Mutating a nanobody against a sigma-70 region 2 domain protein

The target was the RNA polymerase sigma-70 region 2 domain-containing protein from a Verrucomicrobiota bacterium.

Target sequence: MHTEATAAQPDVSELDLVKRCQQGDTTAFDELVTRYRTRIFGMIYNMVHNEQDAWDLAQDSFVKAWKSINRFRGKSSFYTRIYRIVMNVTIDWLRKKQVKGAGTEFGYERDDRLAAQETG

Starting nanobody, numbered sequentially along the chain: QVQLVESGGGLVQPGGRLRLSCAASGFTFSDYYMQWYRQSPGTERELVAAIFPDGSSTDYGDSVKGRFTISRDNAKTTVYLEMNSLKPEDTATYYCSAVNIEAMYWGRGTQVTVSS

Backbone model:
């Protein structure tokens, strides 16, 4: 189903998608989510090493991006903004997990096999 | 060929001060959040501090706020952790980490021991 359309399909730039989101176009936001969801999940998973937590944090991050989309200035890319939101959300989650005792899993961060094997 | 090499750890008395450094190579340093984590035997790895790629914002674990300062020098591709008012509870292996949307890297760690 890849398009071979003889008429030039408009390239929807990321800045255009953000502008449409700012006008309330949820379809434009769905496109941004589609572009980023797998990479955002992977980034978070590398930090929390738990699939369900990583998806929950990814969803929280996209919700925050949507809620704050009107505060995007349009000069910075959505990439830069979502990257910042993801880090803030994930770091906040890690910090709260470290402070809470009740219900906390011992969650060994065993991604060190991959990172520690990265010996350059 | 990515390397993160921590240095500056050691033995120090309570109330003392240390400065950790993490020299980075093999990637575009200015594209990455830099972080410090620590881990003591029998405990989970704990976020200590994080700094934005451009240095514009920092974040700290609650147990180190006000005592530790993260900074970075993108020209030297190095991130720092200034540790003041050290306590025995700060005894741990400290790890440098780099993260962005595409990858996450870890250093091998440097030991900090705070002992009276």
């Amino acid at each position: 189903m890849h398009t071979e359309a003889t008429a030039a399909q408009p390239d929807v730039s990321e800045l255009d998608l953000v502008k449409r989101c700012q006008q309330g176009d949820t379809t434009a936001f769905d496109e941004l989510v589609t572009r980023y969801r797998t990479r955002i999940f992977g980034m978070i998973y590398n930090m929390v090493h738990n699939e369900q937590d990583a998806w929950d944090l990814a969803q929280d991050s996209f919700v925050k991006a949507w809620k704050s989309i009107n505060r995007f200035r349009g000069k910075s890319s959505f990439y830069t903004r979502i990257y910042r939101i993801v880090m803030n959300v994930t770091i906040d989650w890690l910090r709260k997990k470290q402070v809470k005792g009740a219900g906390t899993e011992f969650g060994y961060e065993r991604d060190d096999r991959l990172a520690a094997q990265e010996t350059g | 060929q990515v390397q993160l090499v921590e240095s500056g750890g050691g033995l120090v008395q309570p109330g003392g001060r240390l400065r950790l450094s993490c020299a980075a190579s093999g990637f575009t340093f200015s594209d990455y959040y830099m972080q410090w984590y620590r881990q003591s035997p029998g405990t989970e790895r704990e976020l200590v501090a994080a700094i934005f790629p451009d240095g514009s914002s920092t974040d700290y674990g609650d147990s180190v706020k006000g005592r530790f300062t993260i900074s970075r020098d993108n020209a030297k591709t190095t991130v720092y952790l200034e540790m003041n008012s050290l306590k025995p509870e700060d005894t741990a292996t400290y790890y440098c980490s780099a993260v962005n949307i595409e990858a996450m890297y870890w250093g091998r760690g440097t030991q900090v021991t705070v002992s009276s």

All structures and binding effects were predicted computationally, not measured.

The first candidate, F52D, improved predicted binding. In the binder's CDR2, Phe52 had packed against the target's Arg84, and Asp52 formed a salt bridge with it instead. A carboxylate probably suited this positive side chain better than a ring did. The mutation was kept.

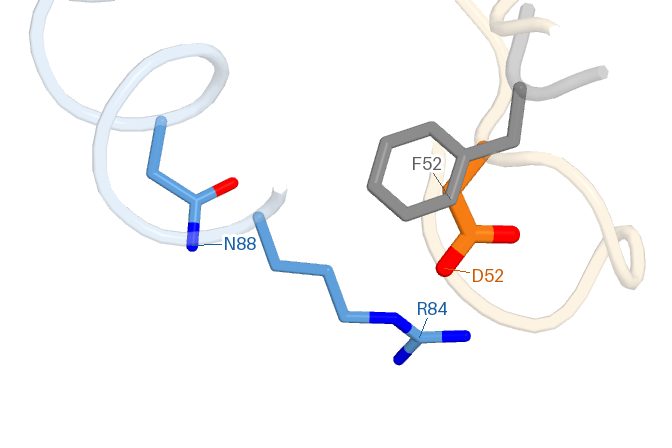
F52D near the target's Arg84 and Asn88, with the old side chain gray, the new one orange and target residues blue. Dashes in these pictures mark polar contacts in a single prediction; the discussion ignores those that don't recur across predictions.

Y33W/E102D strengthened the modelled interaction further. In CDR1, Trp33 retained the tyrosine's backbone hydrogen bond to target Tyr83 and its packing on Tyr83 and Met87, while the larger ring also reached Ile91. In CDR3, Asp102 paired with target Arg39, as Glu102 had. The wider hydrophobic coverage was a plausible cause, though neither mutation was tested alone. Both were carried forward.

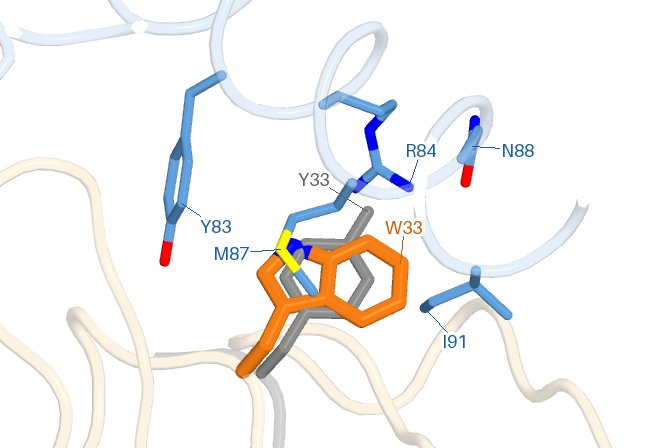
Y33W with target Tyr83, Arg84, Met87, Asn88 and Ile91.

With P53G/V99E, predicted binding fell sharply, and the complex could not be modelled with confidence. Pro53 in CDR2 had only grazed target Tyr83, whereas Val99 in CDR3 had rested on Met47 and Met87 and hydrogen-bonded to Tyr83 through its backbone. Burying a charge between methionines would be costly, and glycine may also have loosened CDR2.

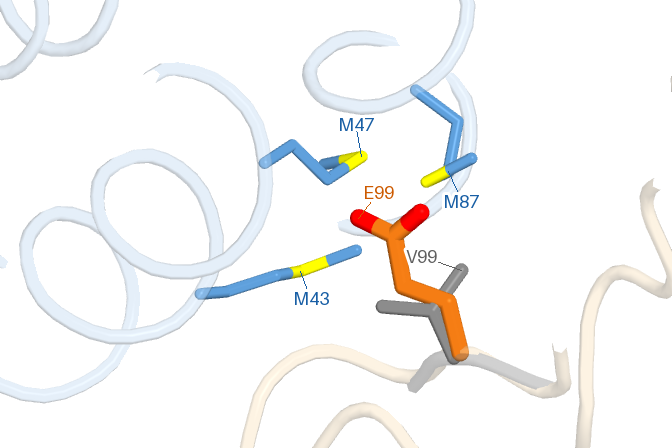
V99E laid onto the earlier design's pose, beside target Met43, Met47 and Met87.

D102Y reduced predicted binding. The salt bridge to target Arg39 gave way to ring packing on Ala8 and Tyr79. Nearby, the binder's Ile101 gained target Tyr36 but left Arg39, and its Val99 came off Met47. The aromatic contacts apparently did not make up for these combined losses.

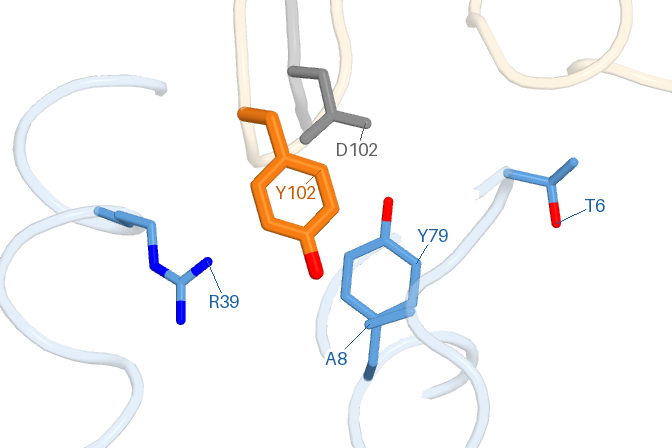
D102Y among target Thr6, Ala8, Arg39 and Tyr79.

A50K/D54R, both in CDR2, made the modelled interaction much weaker and left no reliable pose. Ala50 had lain at the edge of target Ile91, and Asp54 had had no consistent partner. Lysine may have been too long and polar for the first site, and the added positive charge may have been repelled by the target's Arg84.

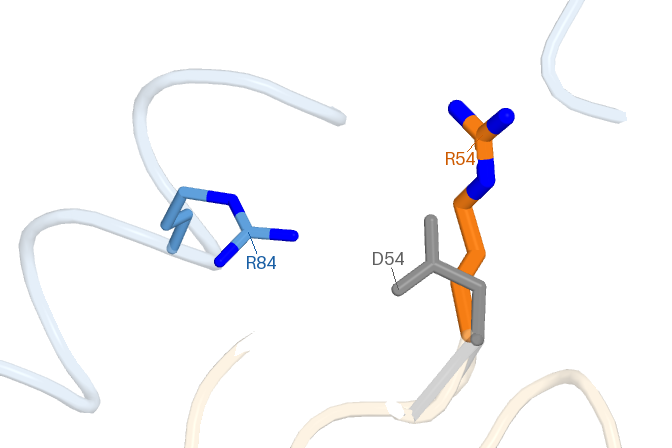
D54R superimposed on the earlier design's pose, near target Arg84.

Predicted binding was essentially unchanged by D52E. The longer glutamate made the same salt bridge to target Arg84, suggesting that charge mattered more here than reach. Asp52 stayed.

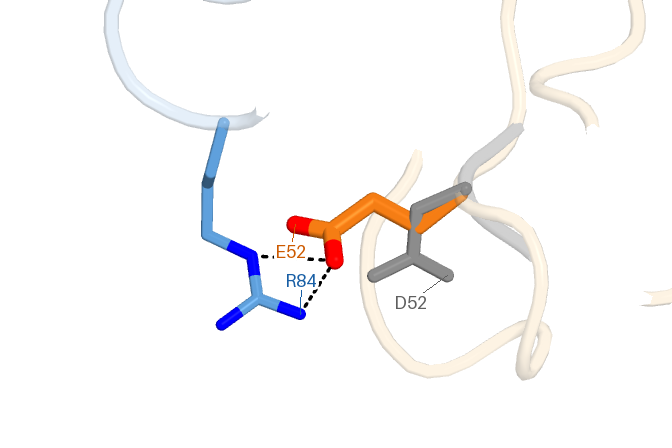
D52E and target Arg84, with the old binder laid onto the new pose.

I101E caused a large drop in predicted binding. From CDR3, Ile101 had packed against the target's Arg39, Ile40, Met43 and Tyr79. Glu101 hydrogen-bonded to Tyr79 and lay against Tyr79 and Tyr83, but gave up the rest of that pocket. The binder shifted, breaking the Asp52 bridge to Arg84 and the backbone hydrogen bonds from Asp31 and Val99 to Tyr83. Ile101 therefore looked like a hydrophobic anchor that held other contacts in register.

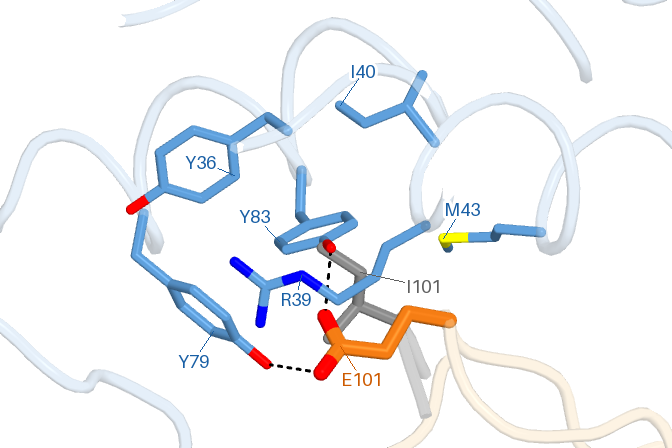
I101E surrounded by target Tyr36, Arg39, Ile40, Met43, Tyr79 and Tyr83.

The modelled interaction was also far weaker with I101W/M104L. Trp101 touched target Arg39, Tyr79 and Tyr83 but not Ile40 or Met43. Further along CDR3, Leu104 kept the methionine's contact with Asn46 but not with Met47. As the pose moved, the binder's Trp33 traded Ile91 for Arg84, and its Asp31 and Leu47 lost their backbone hydrogen bonds to Tyr83 and Gln98. Tryptophan may have been too bulky for the pocket, although the leucine could have contributed.

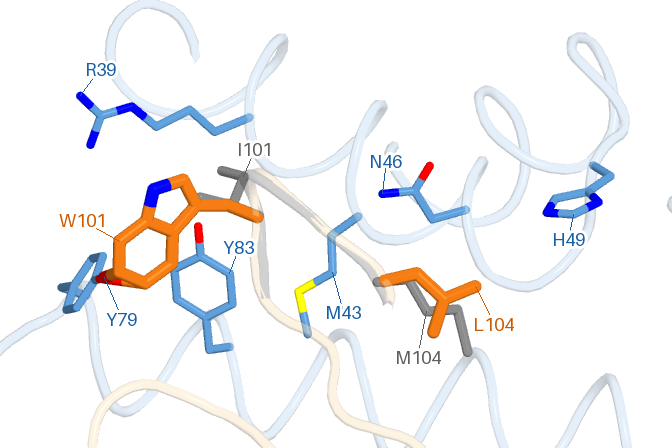
I101W/M104L near target Arg39, Met43, Asn46, Tyr79 and Tyr83, with the old binder laid onto the new pose.

S57W weakened the modelled interaction. Ser57 in CDR2 had made no lasting contact, while the tryptophan packed on target Asn88 and Ile91 and the binder shifted. The contacts alone did not explain the decline, but accommodating the ring may have cost more than its packing returned.

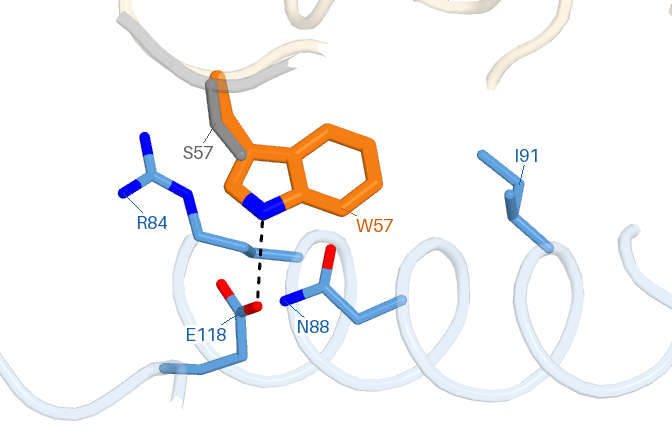
S57W beside target Arg84, Asn88, Ile91 and Glu118.

N100L left predicted binding about where it was. Asn100 in CDR3 had packed on target Tyr83, whereas leucine only brushed Met43. In the shifted pose, the binder's Tyr32, Trp33 and Ala50 gained packing on Tyr83, Asn88 and Ile91, respectively. Meanwhile Asp31 lost its hydrogen bond to Tyr83, Ile101 left Ile40, and Asp102 no longer bridged to Arg39. Gains and losses seemed to cancel, and the mutation was not kept.

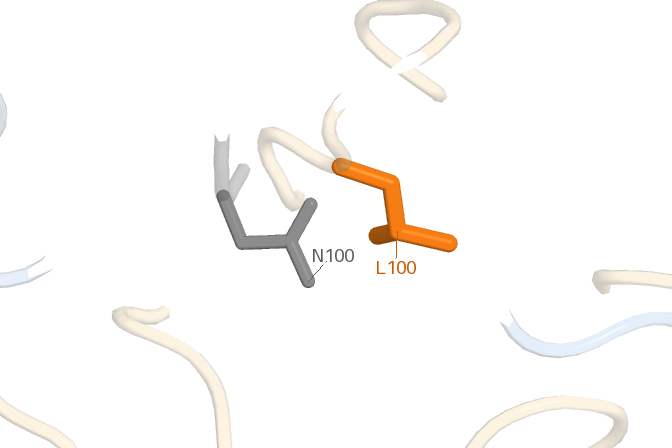
N100L with the old binder laid onto the new pose and no target residue close enough to draw.

Predicted binding declined with P53L/S57Y. Leu53 packed more fully on target Tyr83 than proline had, and Tyr57 just reached Asn88, which serine had not. The binder moved, bringing Ala50 onto Ile91 and Ile101 onto Tyr36 but taking Trp33 off Ile91. As with S57W, a ring at position 57 accompanied a shifted pose, though losing the proline's rigidity might also have mattered.

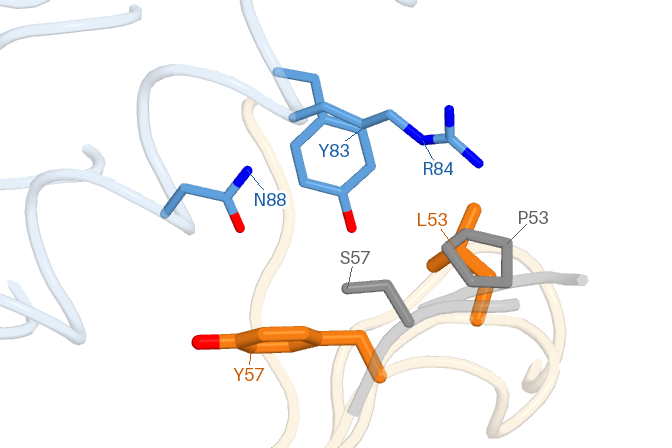
P53L/S57Y next to target Tyr83, Arg84 and Asn88.

W33F/M104Y greatly reduced predicted binding. Phe33 preserved the contacts with target Tyr83 and Met87 but fell short of Ile91, and Tyr104 touched Asn46 without reaching Met47. The pose changed, pulling the binder's Val99 off Met47 and Met87 and placing its Lys65 near the like-charged Arg95. Thinner hydrophobic packing was a likely cause, but it could not be assigned to either mutation.

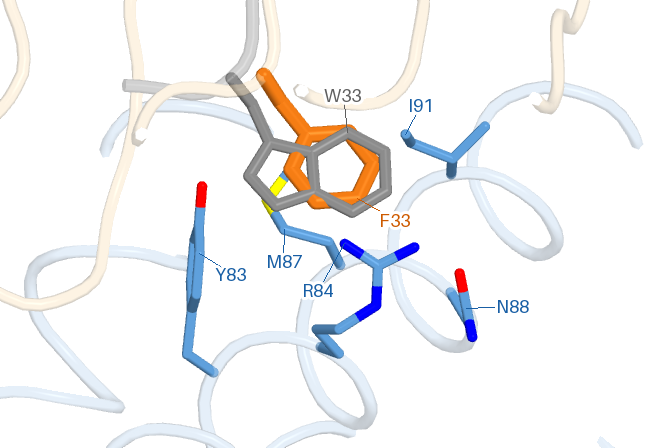
W33F against target Tyr83, Arg84, Met87, Asn88 and Ile91.

Q35I/M104H improved predicted binding over the best design so far, which still carried F52D/Y33W/E102D. Gln35, at the end of CDR1, had skimmed target Met47, Met87 and Ile91, and isoleucine stayed in light contact with the methionines. His104 packed on Asn46 and Met47, as Met104 had. The pose adjusted, settling the binder's Ala50 on Ile91 and its Ile101 on Tyr83. Removing a polar amide from a hydrophobic patch may have helped, although the mutations were not separated. Both were retained.

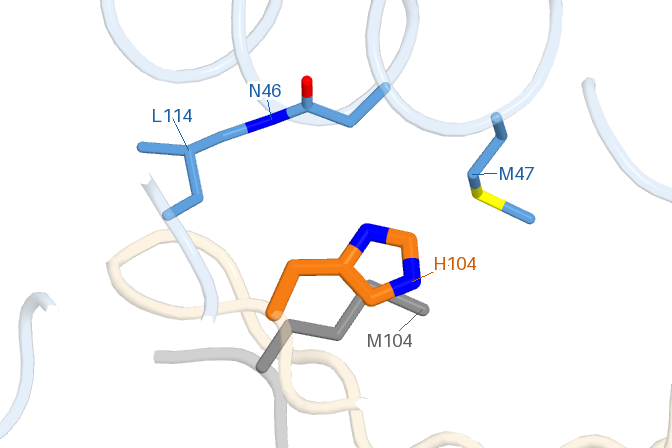
M104H near target Asn46, Met47 and Leu114.

The modelled interaction grew stronger again with A103G. Ala103 in CDR3 had made glancing contact with target Gln117 and Glu118, and glycine had no regular partner. The binder repositioned so that its framework Trp106 hydrogen-bonded to Asn46, while Ala50 eased off Ile91. The benefit was probably indirect, with glycine letting the loop settle differently. This became the best design so far.

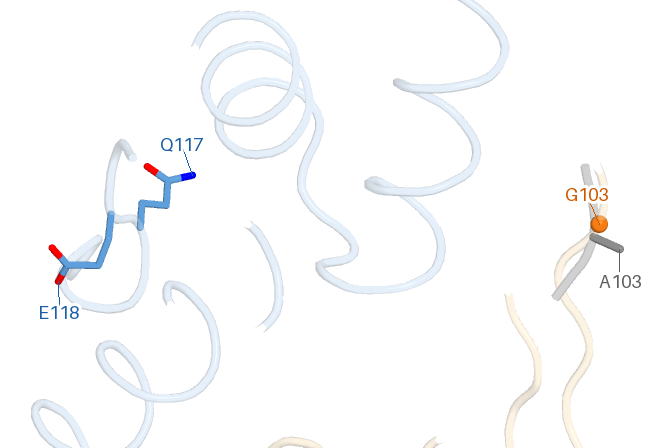
A103G with target Gln117 and Glu118.

Y105T made no appreciable difference to predicted binding. Neither tyrosine nor threonine at this CDR3 position engaged the target consistently, and Tyr105 was left in place.

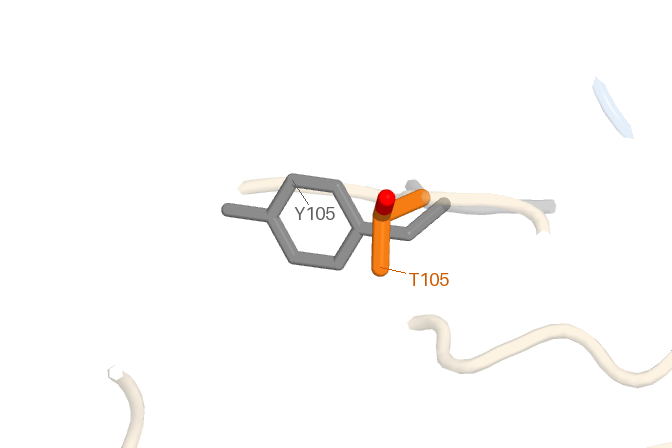
Y105T, with no target residue near enough to be shown.

A50F/D102E made predicted binding much weaker. Phe50 packed on target Ile91, which alanine had barely reached. Asp102 had bridged to Arg39 and both hydrogen-bonded to and packed on Tyr79, but Glu102 held none of these contacts. In the displaced pose, the binder's Leu47 moved onto Ile91, Trp33 exchanged Ile91 for Arg84, and both Trp33 and Val99 lost their backbone hydrogen bonds to Tyr83. Since Glu102 had paired with Arg39 in an earlier design, crowding by Phe50 was the likelier cause, though this was not isolated.

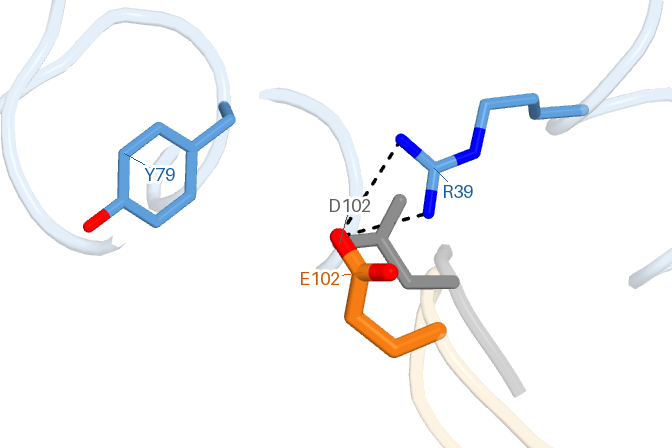
D102E beside target Arg39 and Tyr79.

The best design overall carried Y33W/Q35I/F52D/E102D/A103G/M104H. Its interface was modelled with confidence, and its predicted binding was far better than that of the starting nanobody.

Final sequence: QVQLVESGGGLVQPGGRLRLSCAASGFTFSDYWMIWYRQSPGTERELVAAIDPDGSSTDYGDSVKGRFTISRDNAKTTVYLEMNSLKPEDTATYYCSAVNIDGHYWGRGTQVTVSS

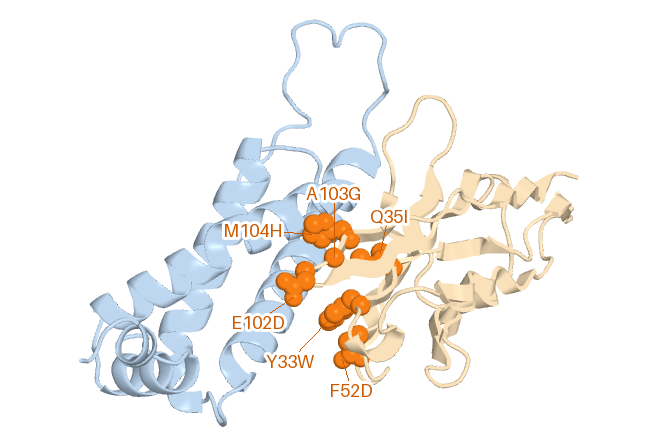
The whole final complex, with the target pale blue, the binder pale orange and side chains that differ from the start as orange spheres.

Taken together, the predictions favored a binder that fitted closely over the target's hydrophobic helical surface. The clearest requirement was at binder position 101, where a medium-sized nonpolar side chain, isoleucine, sat among target Tyr36, Arg39, Ile40, Met43, Tyr79 and Tyr83. Val99 covered Met43 and Met87, and the broad ring of Trp33 spanned Tyr83, Met87 and Ile91. The backbones of binder residues 31, 33 and 99 hydrogen-bonded to Tyr83, and several of the largest predicted losses disturbed these bonds.

Around this core, the predictions favored acidic side chains facing the target's arginines: aspartate or glutamate at binder position 52 for Arg84, and aspartate at 102 for Arg39. The unmutated Asp59 and Glu44 likewise paired with target Arg95 and Lys97. Glycine was preferred to alanine at 103, and Ile35 and His104 were favored as a pair, with His104 and Trp106 meeting target Asn46. Binder positions 100 and 105 tolerated the substitutions tried.

The changes to avoid, by these predictions, were a charge at 101, a ring at 57 and tyrosine in place of the acid at 102. Seen only in paired mutations, and so less certain, were the penalties for a charge at 99, tryptophan at 101, bulk at 50, added positive charge in CDR2, replacing Pro53, a smaller ring at 33, and leucine or tyrosine at 104. Extra contacts from a larger side chain often came with a displaced binder and weaker predicted binding.